# A minibinder for an actinomycete helix-turn-helix regulator

The target is a helix-turn-helix transcriptional regulator from Actinomycetes, possibly one domain of it.

Target sequence: MIDGSCQTFVSDCQVRAAAELINHAWDPVVLSALRLGPTRRKELLMRIAGVSDKVLTQALQRLQARGLVVKVSSTDQASGRAGVVYQLSMLGESFANGPLAQLAQWAADNQDELVGPSATS

Starting binder: QTFIEALEESSSPRARQVTGIFMFHTAEEIQRARRRGDEEAVRRLERDMRRLARAYARLEEEERAAQ

Every structure and effect described here is a model's prediction, and none has been tested by experiment.

## The middle of the binder's helix 2

Should we expect Phe24→Thr to leave binding intact, or alter it? Prediction: leave it about intact, so the starting design remains the running best.

Like the phenylalanine, threonine lies against target Pro28, Leu100 and Ala104, and binder His25 now also reaches target Ala104. This nonpolar patch apparently does not require an aromatic ring.

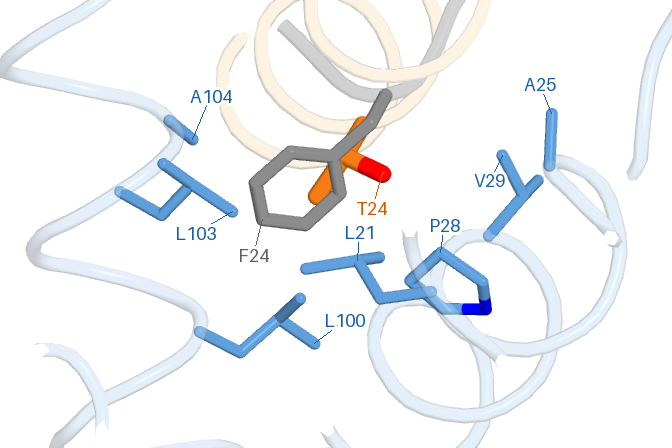
Phe24→Thr near target Pro28, Leu100 and Ala104, with the old side chain gray, the new one orange and target residues blue. Throughout, dashed lines are the polar contacts of just the one model drawn; a bond that most other predictions lack is treated as absent in the text.

Does Glu28→Asn weaken or strengthen the binder's grip? Prediction: it weakens it, and the change is dropped.

Glutamate makes a hydrogen bond to target Ser32 and a salt bridge with target Arg35. The shorter, neutral asparagine keeps only the hydrogen bond, which suggests that the charge pairing matters.

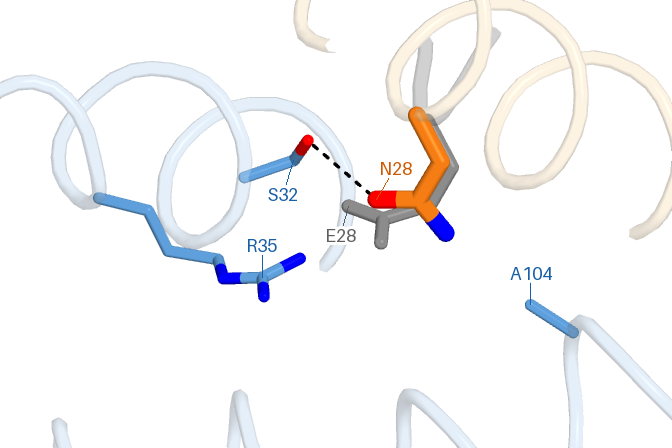
Glu28→Asn beside target Ser32, Arg35 and Ala104.

## Helix 1, the loop and the flanks of helix 2

What do Phe3→Pro and His25→Lys together do to affinity? Prediction: they raise it, and this design becomes the running best.

In helix 1, Phe3 rests on target Val115, whereas proline only grazes target Gln111, Asp112 and Val115. In helix 2, His25 touches target Ala108, and lysine spans both Ala107 and Ala108. Its long hydrocarbon stem may suit these small nonpolar residues, but this design alone cannot divide the credit.

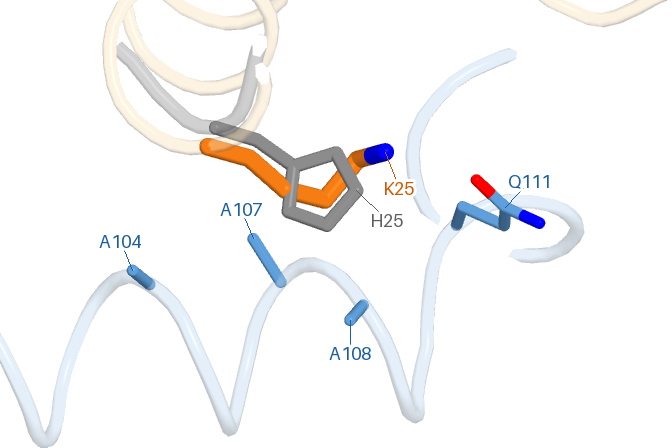
His25→Lys beside target Ala104, Ala107, Ala108 and Gln111.

True or false: Lys25→Ser with Glu46→Tyr would cost the binder some binding. Prediction: true, a great deal is lost, and neither change is kept.

Serine hardly reaches the alanines that lysine covers. In helix 3, tyrosine keeps glutamate's contact with target Ala49 and adds a hydrogen bond to the backbone of target Arg47, but binder Arg34 loses its own bond to that backbone. Binder Leu7 also leaves target Val115, and binder Arg35 leaves target Leu36. Either change could be responsible.

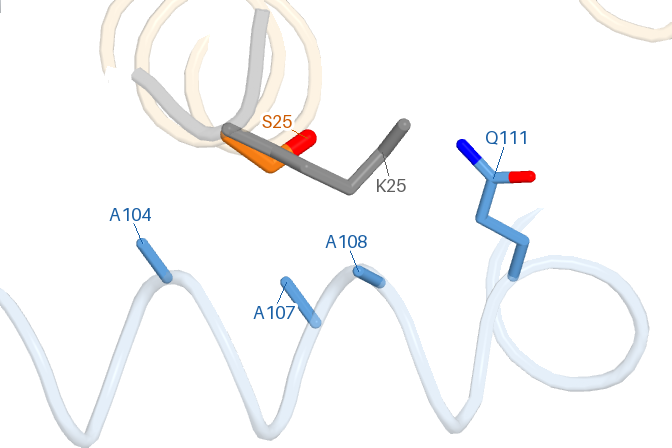
Lys25→Ser beside target Ala104, Ala107, Ala108 and Gln111.

Should we expect Ser12→Gly to alter binding? Prediction: yes, for the better, making this the running best.

Neither residue has a steady target contact from this loop between helices 1 and 2. Elsewhere, binder Arg16 loses a hydrogen bond to target Asn23, and binder Arg35 loses touch with target Leu36, so contacts do not explain the gain. Glycine may let the loop turn with less strain.

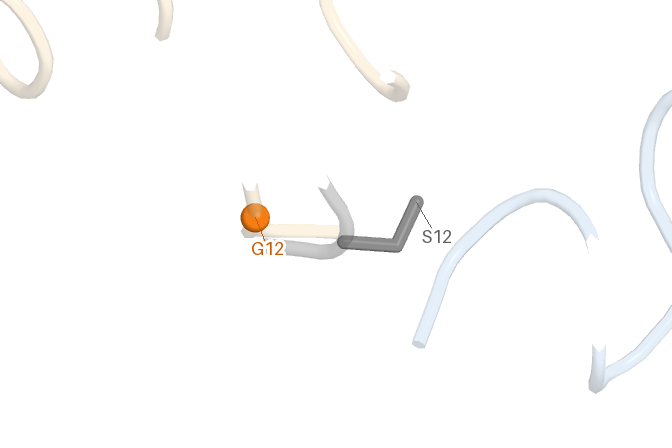
Ser12→Gly, with no target residue close enough to be drawn.

Does Arg34→Met loosen or tighten the grip? Prediction: neither to any real extent, so Arg34 stays.

This helix 2 arginine hydrogen-bonds to the backbone of target Arg47, but brings two positive charges close together. Methionine gives up both the bond and the repulsion and settles against target Leu36, while binder Arg35 gains a hydrogen bond to the backbone of target Arg35. The gains and losses plausibly cancel.

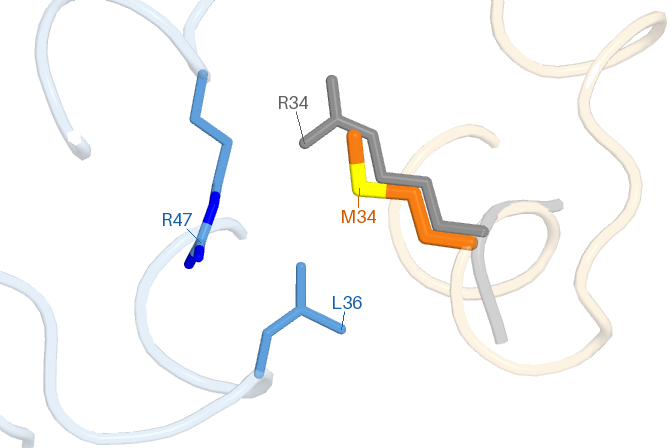
Arg34→Met beside target Leu36 and Arg47.

What happens to affinity with Phe22→Ala and Met23→Ile? Prediction: it falls, and both changes are discarded.

Phe22 covers target Gln111, Leu114 and Val115, while alanine holds no steady contact. Met23 lies against target Ala25 and Trp26, while isoleucine meets Val29 instead. The binder shifts on the target: its Arg14 and Val18 find new partners in the patch Phe22 vacates, but Phe24 loses target Pro28 and Lys25 loses target Ala107. The original pair probably helps seat helix 2, though their separate roles are unresolved.

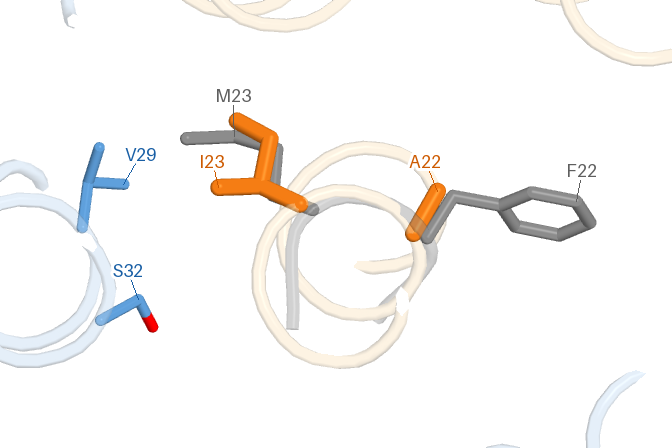
Met23→Ile and Phe22→Ala, with the old binder laid onto the new pose and target Val29 and Ser32 drawn.

## Helix 2, positions 25 to 28

True or false: Lys25→Pro would cost some binding. Prediction: true, so lysine stays.

Proline touches target Ala104 in place of Ala107 and Ala108. Binder Phe22 picks up target Ala107, and binder Glu28 loses target Ala104. Proline lacks lysine's reach and cannot donate the backbone hydrogen bond a helix needs, and either shortcoming could explain the loss.

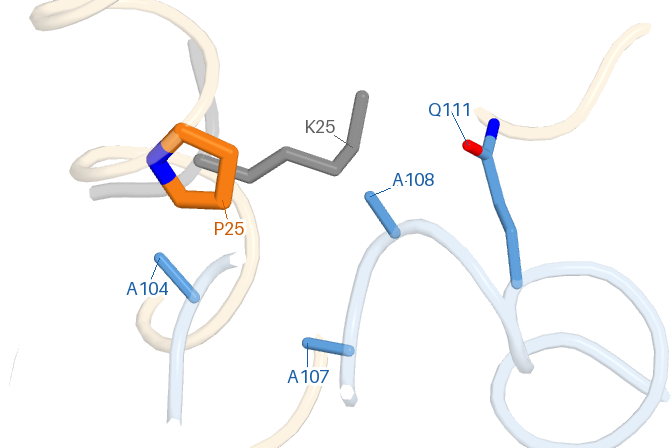
Lys25→Pro beside target Ala104, Ala107, Ala108 and Gln111.

Would Glu28→Ile leave binding intact, or alter it? Prediction: alter it for the worse, and the change is set aside.

Isoleucine keeps the contact with target Ala104 but forfeits the hydrogen bond to target Ser32 and the salt bridge with target Arg35. Binder Phe24 also trades target Ser32 for Leu103. Both replacements at position 28, one polar and one nonpolar, remove the negative charge, pointing again to the salt bridge.

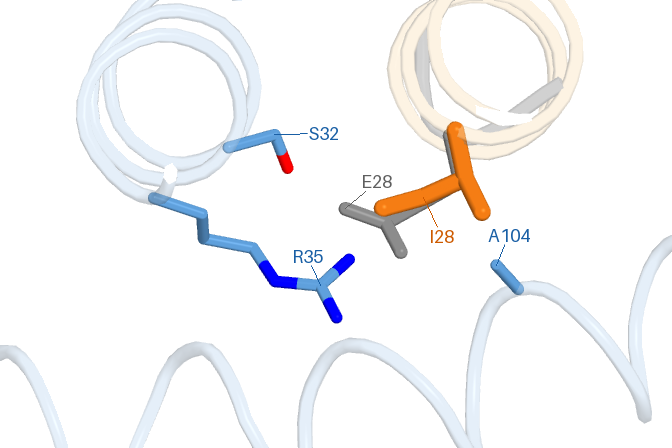
Glu28→Ile beside target Ser32, Arg35 and Ala104.

Does Ala27→Arg weaken or strengthen the grip? Prediction: it weakens it greatly, and alanine is retained.

Ala27 sits against target Val29, with its backbone hydrogen-bonded to target Ser32. Arginine has neither interaction and meets target Ala33 instead. The binder moves, and its Met49 also loses target Val29. The likely reading is that the helix lies too close here to admit a long, charged side chain.

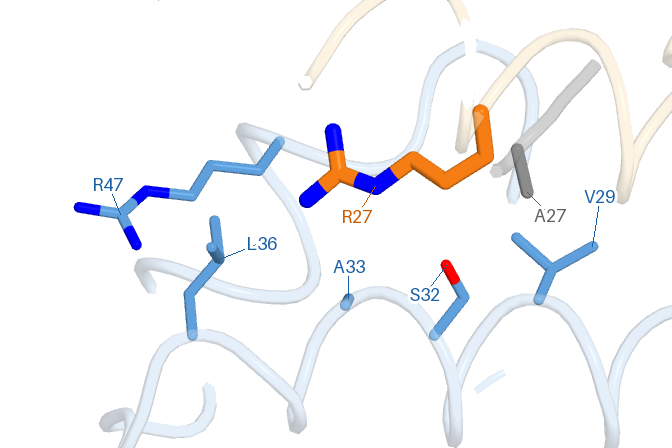
Ala27→Arg among target Val29, Ser32, Ala33, Leu36 and Arg47.

## Around target Val115 and Trp26

What do Leu7→Asn and Ser11→Ala do to affinity? Prediction: they reduce it, so neither is carried forward.

In helix 1, asparagine still touches target Val115, but offers a polar amide where leucine offers hydrocarbon. In the loop, Ser11 brushes target Thr120 and Ser121, and alanine has no lasting contact. Binder Phe24 also loses target Ser32. A poorer match to the valine is plausible, but the two changes are not separated.

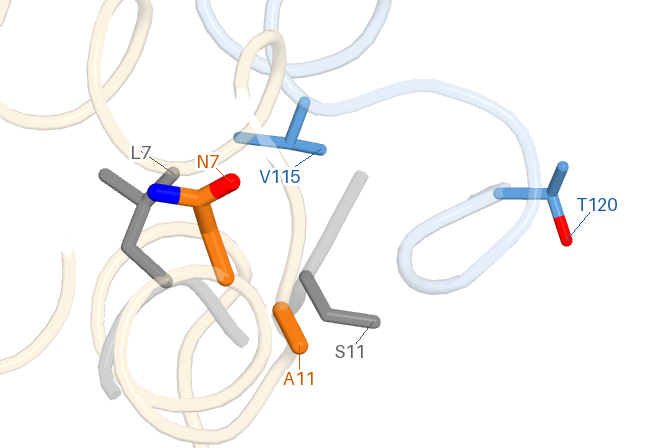
Leu7→Asn and Ser11→Ala, with target Val115 and Thr120.

True or false: Pro3→Phe, restoring the starting residue, would cost binding. Prediction: true, and proline stays.

Proline now rests on target Val115, and phenylalanine touches both Val115 and Gln111, so the wider contact does not explain the result. Proline is often comfortable in a helix's first turn and may help shape the start of helix 1. This reversal suggests that it contributed to the earlier gain alongside Lys25.

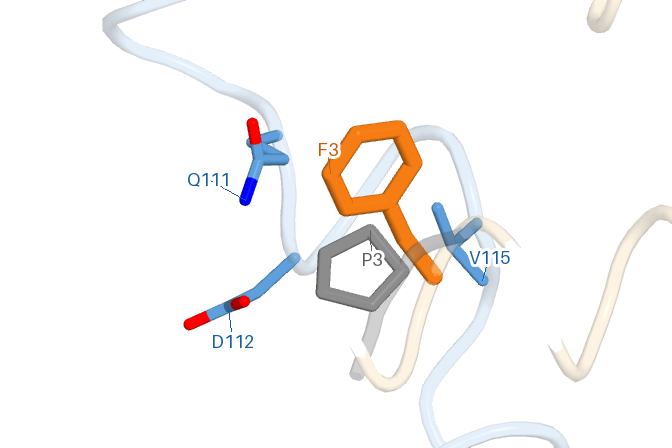
Pro3→Phe beside target Gln111, Asp112 and Val115.

Should we expect binding to hold with Leu7→Pro and Phe22→Asn? Prediction: no, it becomes far worse, and the running best stands.

Leu7 loses target Val115, and position 22 loses target Gln111, Leu114 and Val115, with neither replacement finding a steady partner. Binder Lys25 also slips off target Ala108. Stripping two hydrophobic side chains from one patch probably hurts, and proline may also distort helix 1.

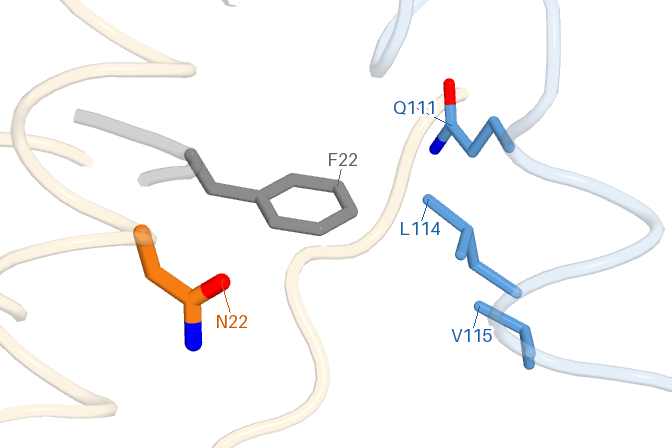
Phe22→Asn near target Gln111, Leu114 and Val115.

Do Met23→Leu and Glu46→Phe tighten or loosen the grip? Prediction: they loosen it, and both are dropped.

Leucine keeps methionine's contact with target Trp26 but misses Ala25. Phenylalanine touches target Ala49, as glutamate does. Binder Phe24 gains target Val29, but in helix 3 Arg50 leaves target Ala49 and Tyr56 loses its hydrogen bond to the backbone of target Ala25. Methionine's unbranched chain may fit better, or the new ring may disturb helix 3.

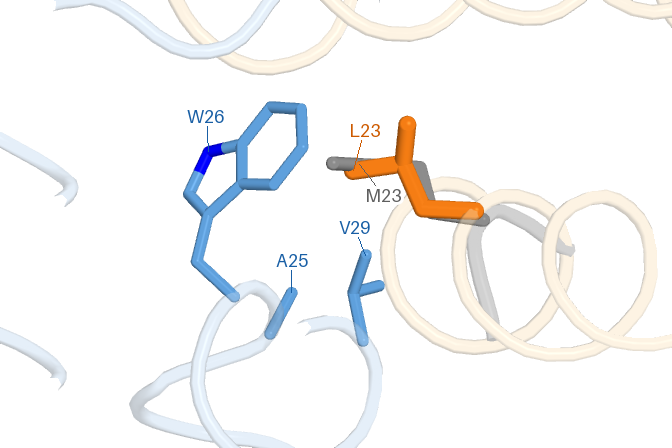
Met23→Leu beside target Ala25, Trp26 and Val29.

## The patch at target Pro28 and Leu100

What does Phe24→Glu do to affinity? Prediction: it reduces it sharply, and the change is rejected.

Glutamate keeps target Pro28 and Leu100 but loses Ser32 and Ala104. Two hydrogen bonds also go, from binder Glu28 to target Ser32 and from binder Tyr56 to the backbone of target Ala25. Since neutral threonine was tolerated earlier, the likely cost is burying a charge among nonpolar residues.

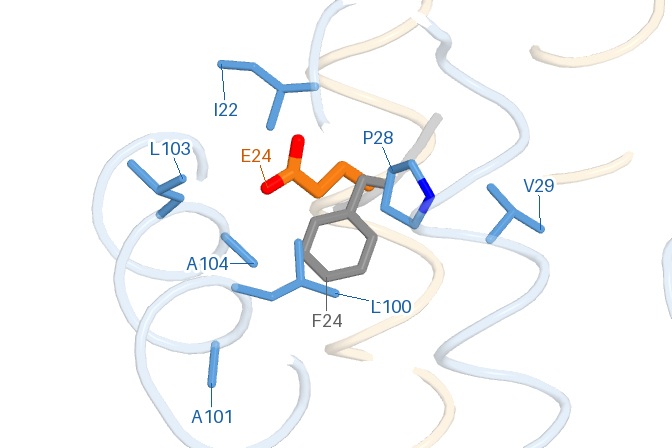
Phe24→Glu among target Pro28, Val29, Leu100, Leu103 and Ala104.

True or false: Phe24→Ile would cost some binding. Prediction: false, binding improves, and this design becomes the running best.

Isoleucine also keeps target Pro28 and Leu100 while giving up Ser32 and Ala104. It has the same partners as glutamate and the opposite outcome, so chemistry seems to be what counts. A compact hydrocarbon may fit more comfortably than the ring, without threonine's hydroxyl or glutamate's charge to bury.

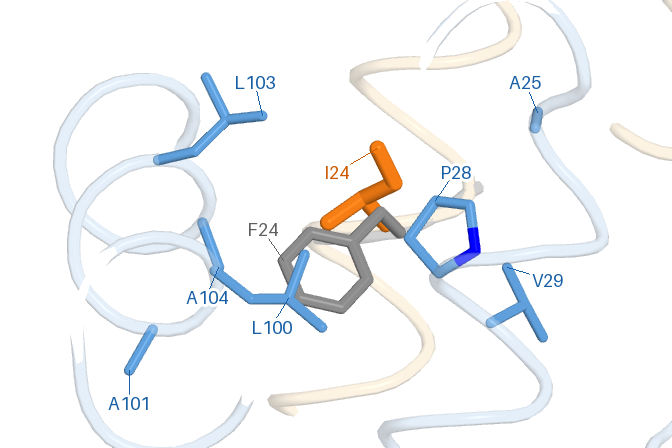
Phe24→Ile among target Pro28, Val29, Leu100, Leu103 and Ala104.

## The rim of the interface

Would Arg16→Met leave binding intact, or alter it? Prediction: leave it essentially intact, and the change is not adopted.

Early in helix 2, Arg16 now only skims target Asn23, and methionine makes no steady contact. There seems to be little here to lose.

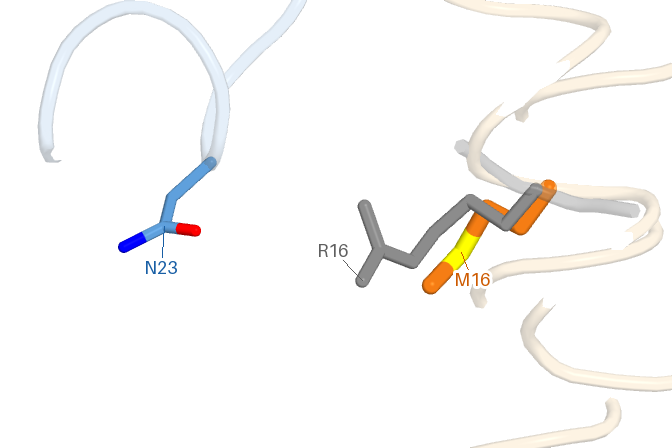
Arg16→Met near target Asn23.

Does Arg50→Lys weaken or strengthen the grip? Prediction: neither, it is about the same, so Arg50 remains.

Both side chains reach from helix 3 to target Ala49. Each has a hydrocarbon stem and a positive tip, which probably makes them interchangeable here.

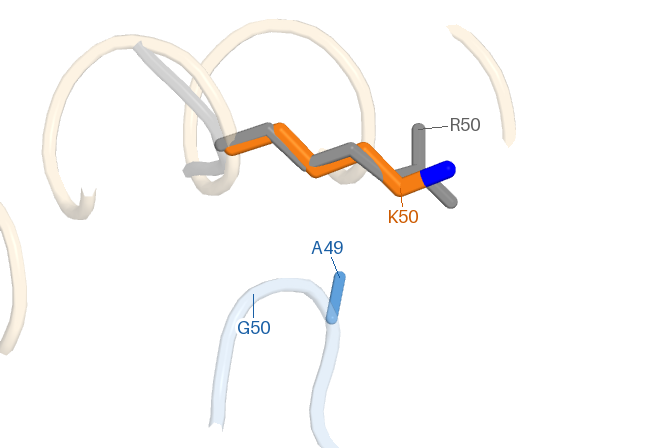
Arg50→Lys beside target Ala49 and Gly50.

What does Ala6→Leu do to affinity? Prediction: it leaves it much as it is, and the running best is unchanged.

In helix 1, alanine scarcely meets target Val115, whereas leucine lies against it. Binder Pro3, Leu7 and Phe22 already surround that valine, so more hydrocarbon may add little.

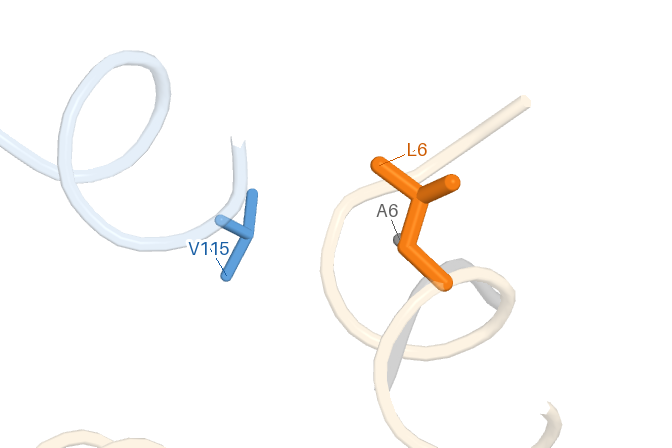
Ala6→Leu beside target Val115.

## The interface as a whole

The best design overall carries Phe3→Pro, Ser12→Gly, Phe24→Ile and His25→Lys. It is predicted to bind far better than the start, with a confidently modelled interface.

Final binder: QTPIEALEESSGPRARQVTGIFMIKTAEEIQRARRRGDEEAVRRLERDMRRLARAYARLEEEERAAQ

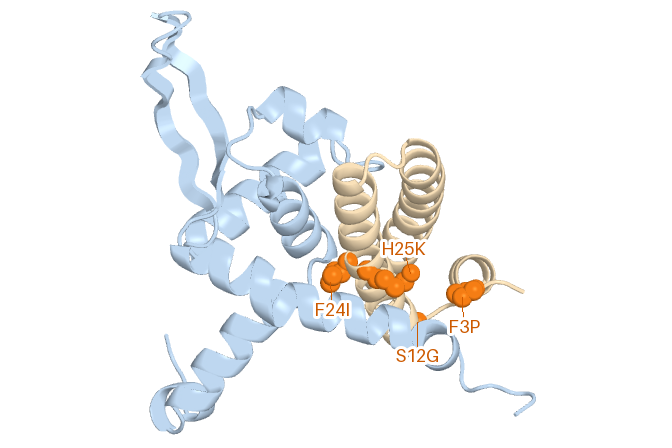
The final complex, with the target pale blue, the binder pale orange and side chains that differ from the start as orange spheres.

The predictions favor an interface carried by the binder's helix 2. They prefer compact, nonpolar Ile24 against target Pro28 and Leu100, small Ala27 against target Val29, and acidic Glu28 paired with target Arg35. Long Lys25 covers target Ala107 and Ala108 and, in this design, hydrogen-bonds to target Gln111.

They also favor keeping hydrophobic Leu7 and Phe22 at the target's Leu114 and Val115 patch, and Met23 against target Ala25 and Trp26, though these were altered only in paired changes. Pro3 and Gly12 seem to help through backbone shape. Helix 3 adds Met49 against target Val29 and Ala49, Ala53 against target Trp26 and Gly50, and Tyr56 bonded to the backbone of target Asn23 and Ala25, none of which was varied. Binder positions 6, 16, 34 and 50 tolerate the replacements tried.

The predictions argue against a negative charge at binder position 24, a bulky charged residue at 27, a neutral one at 28 and proline at 25. Aromatics at 46 appear only in weaker paired designs. Extra contact does not by itself raise predicted affinity, so the safer choice is a side chain whose size and chemistry match the patch it faces.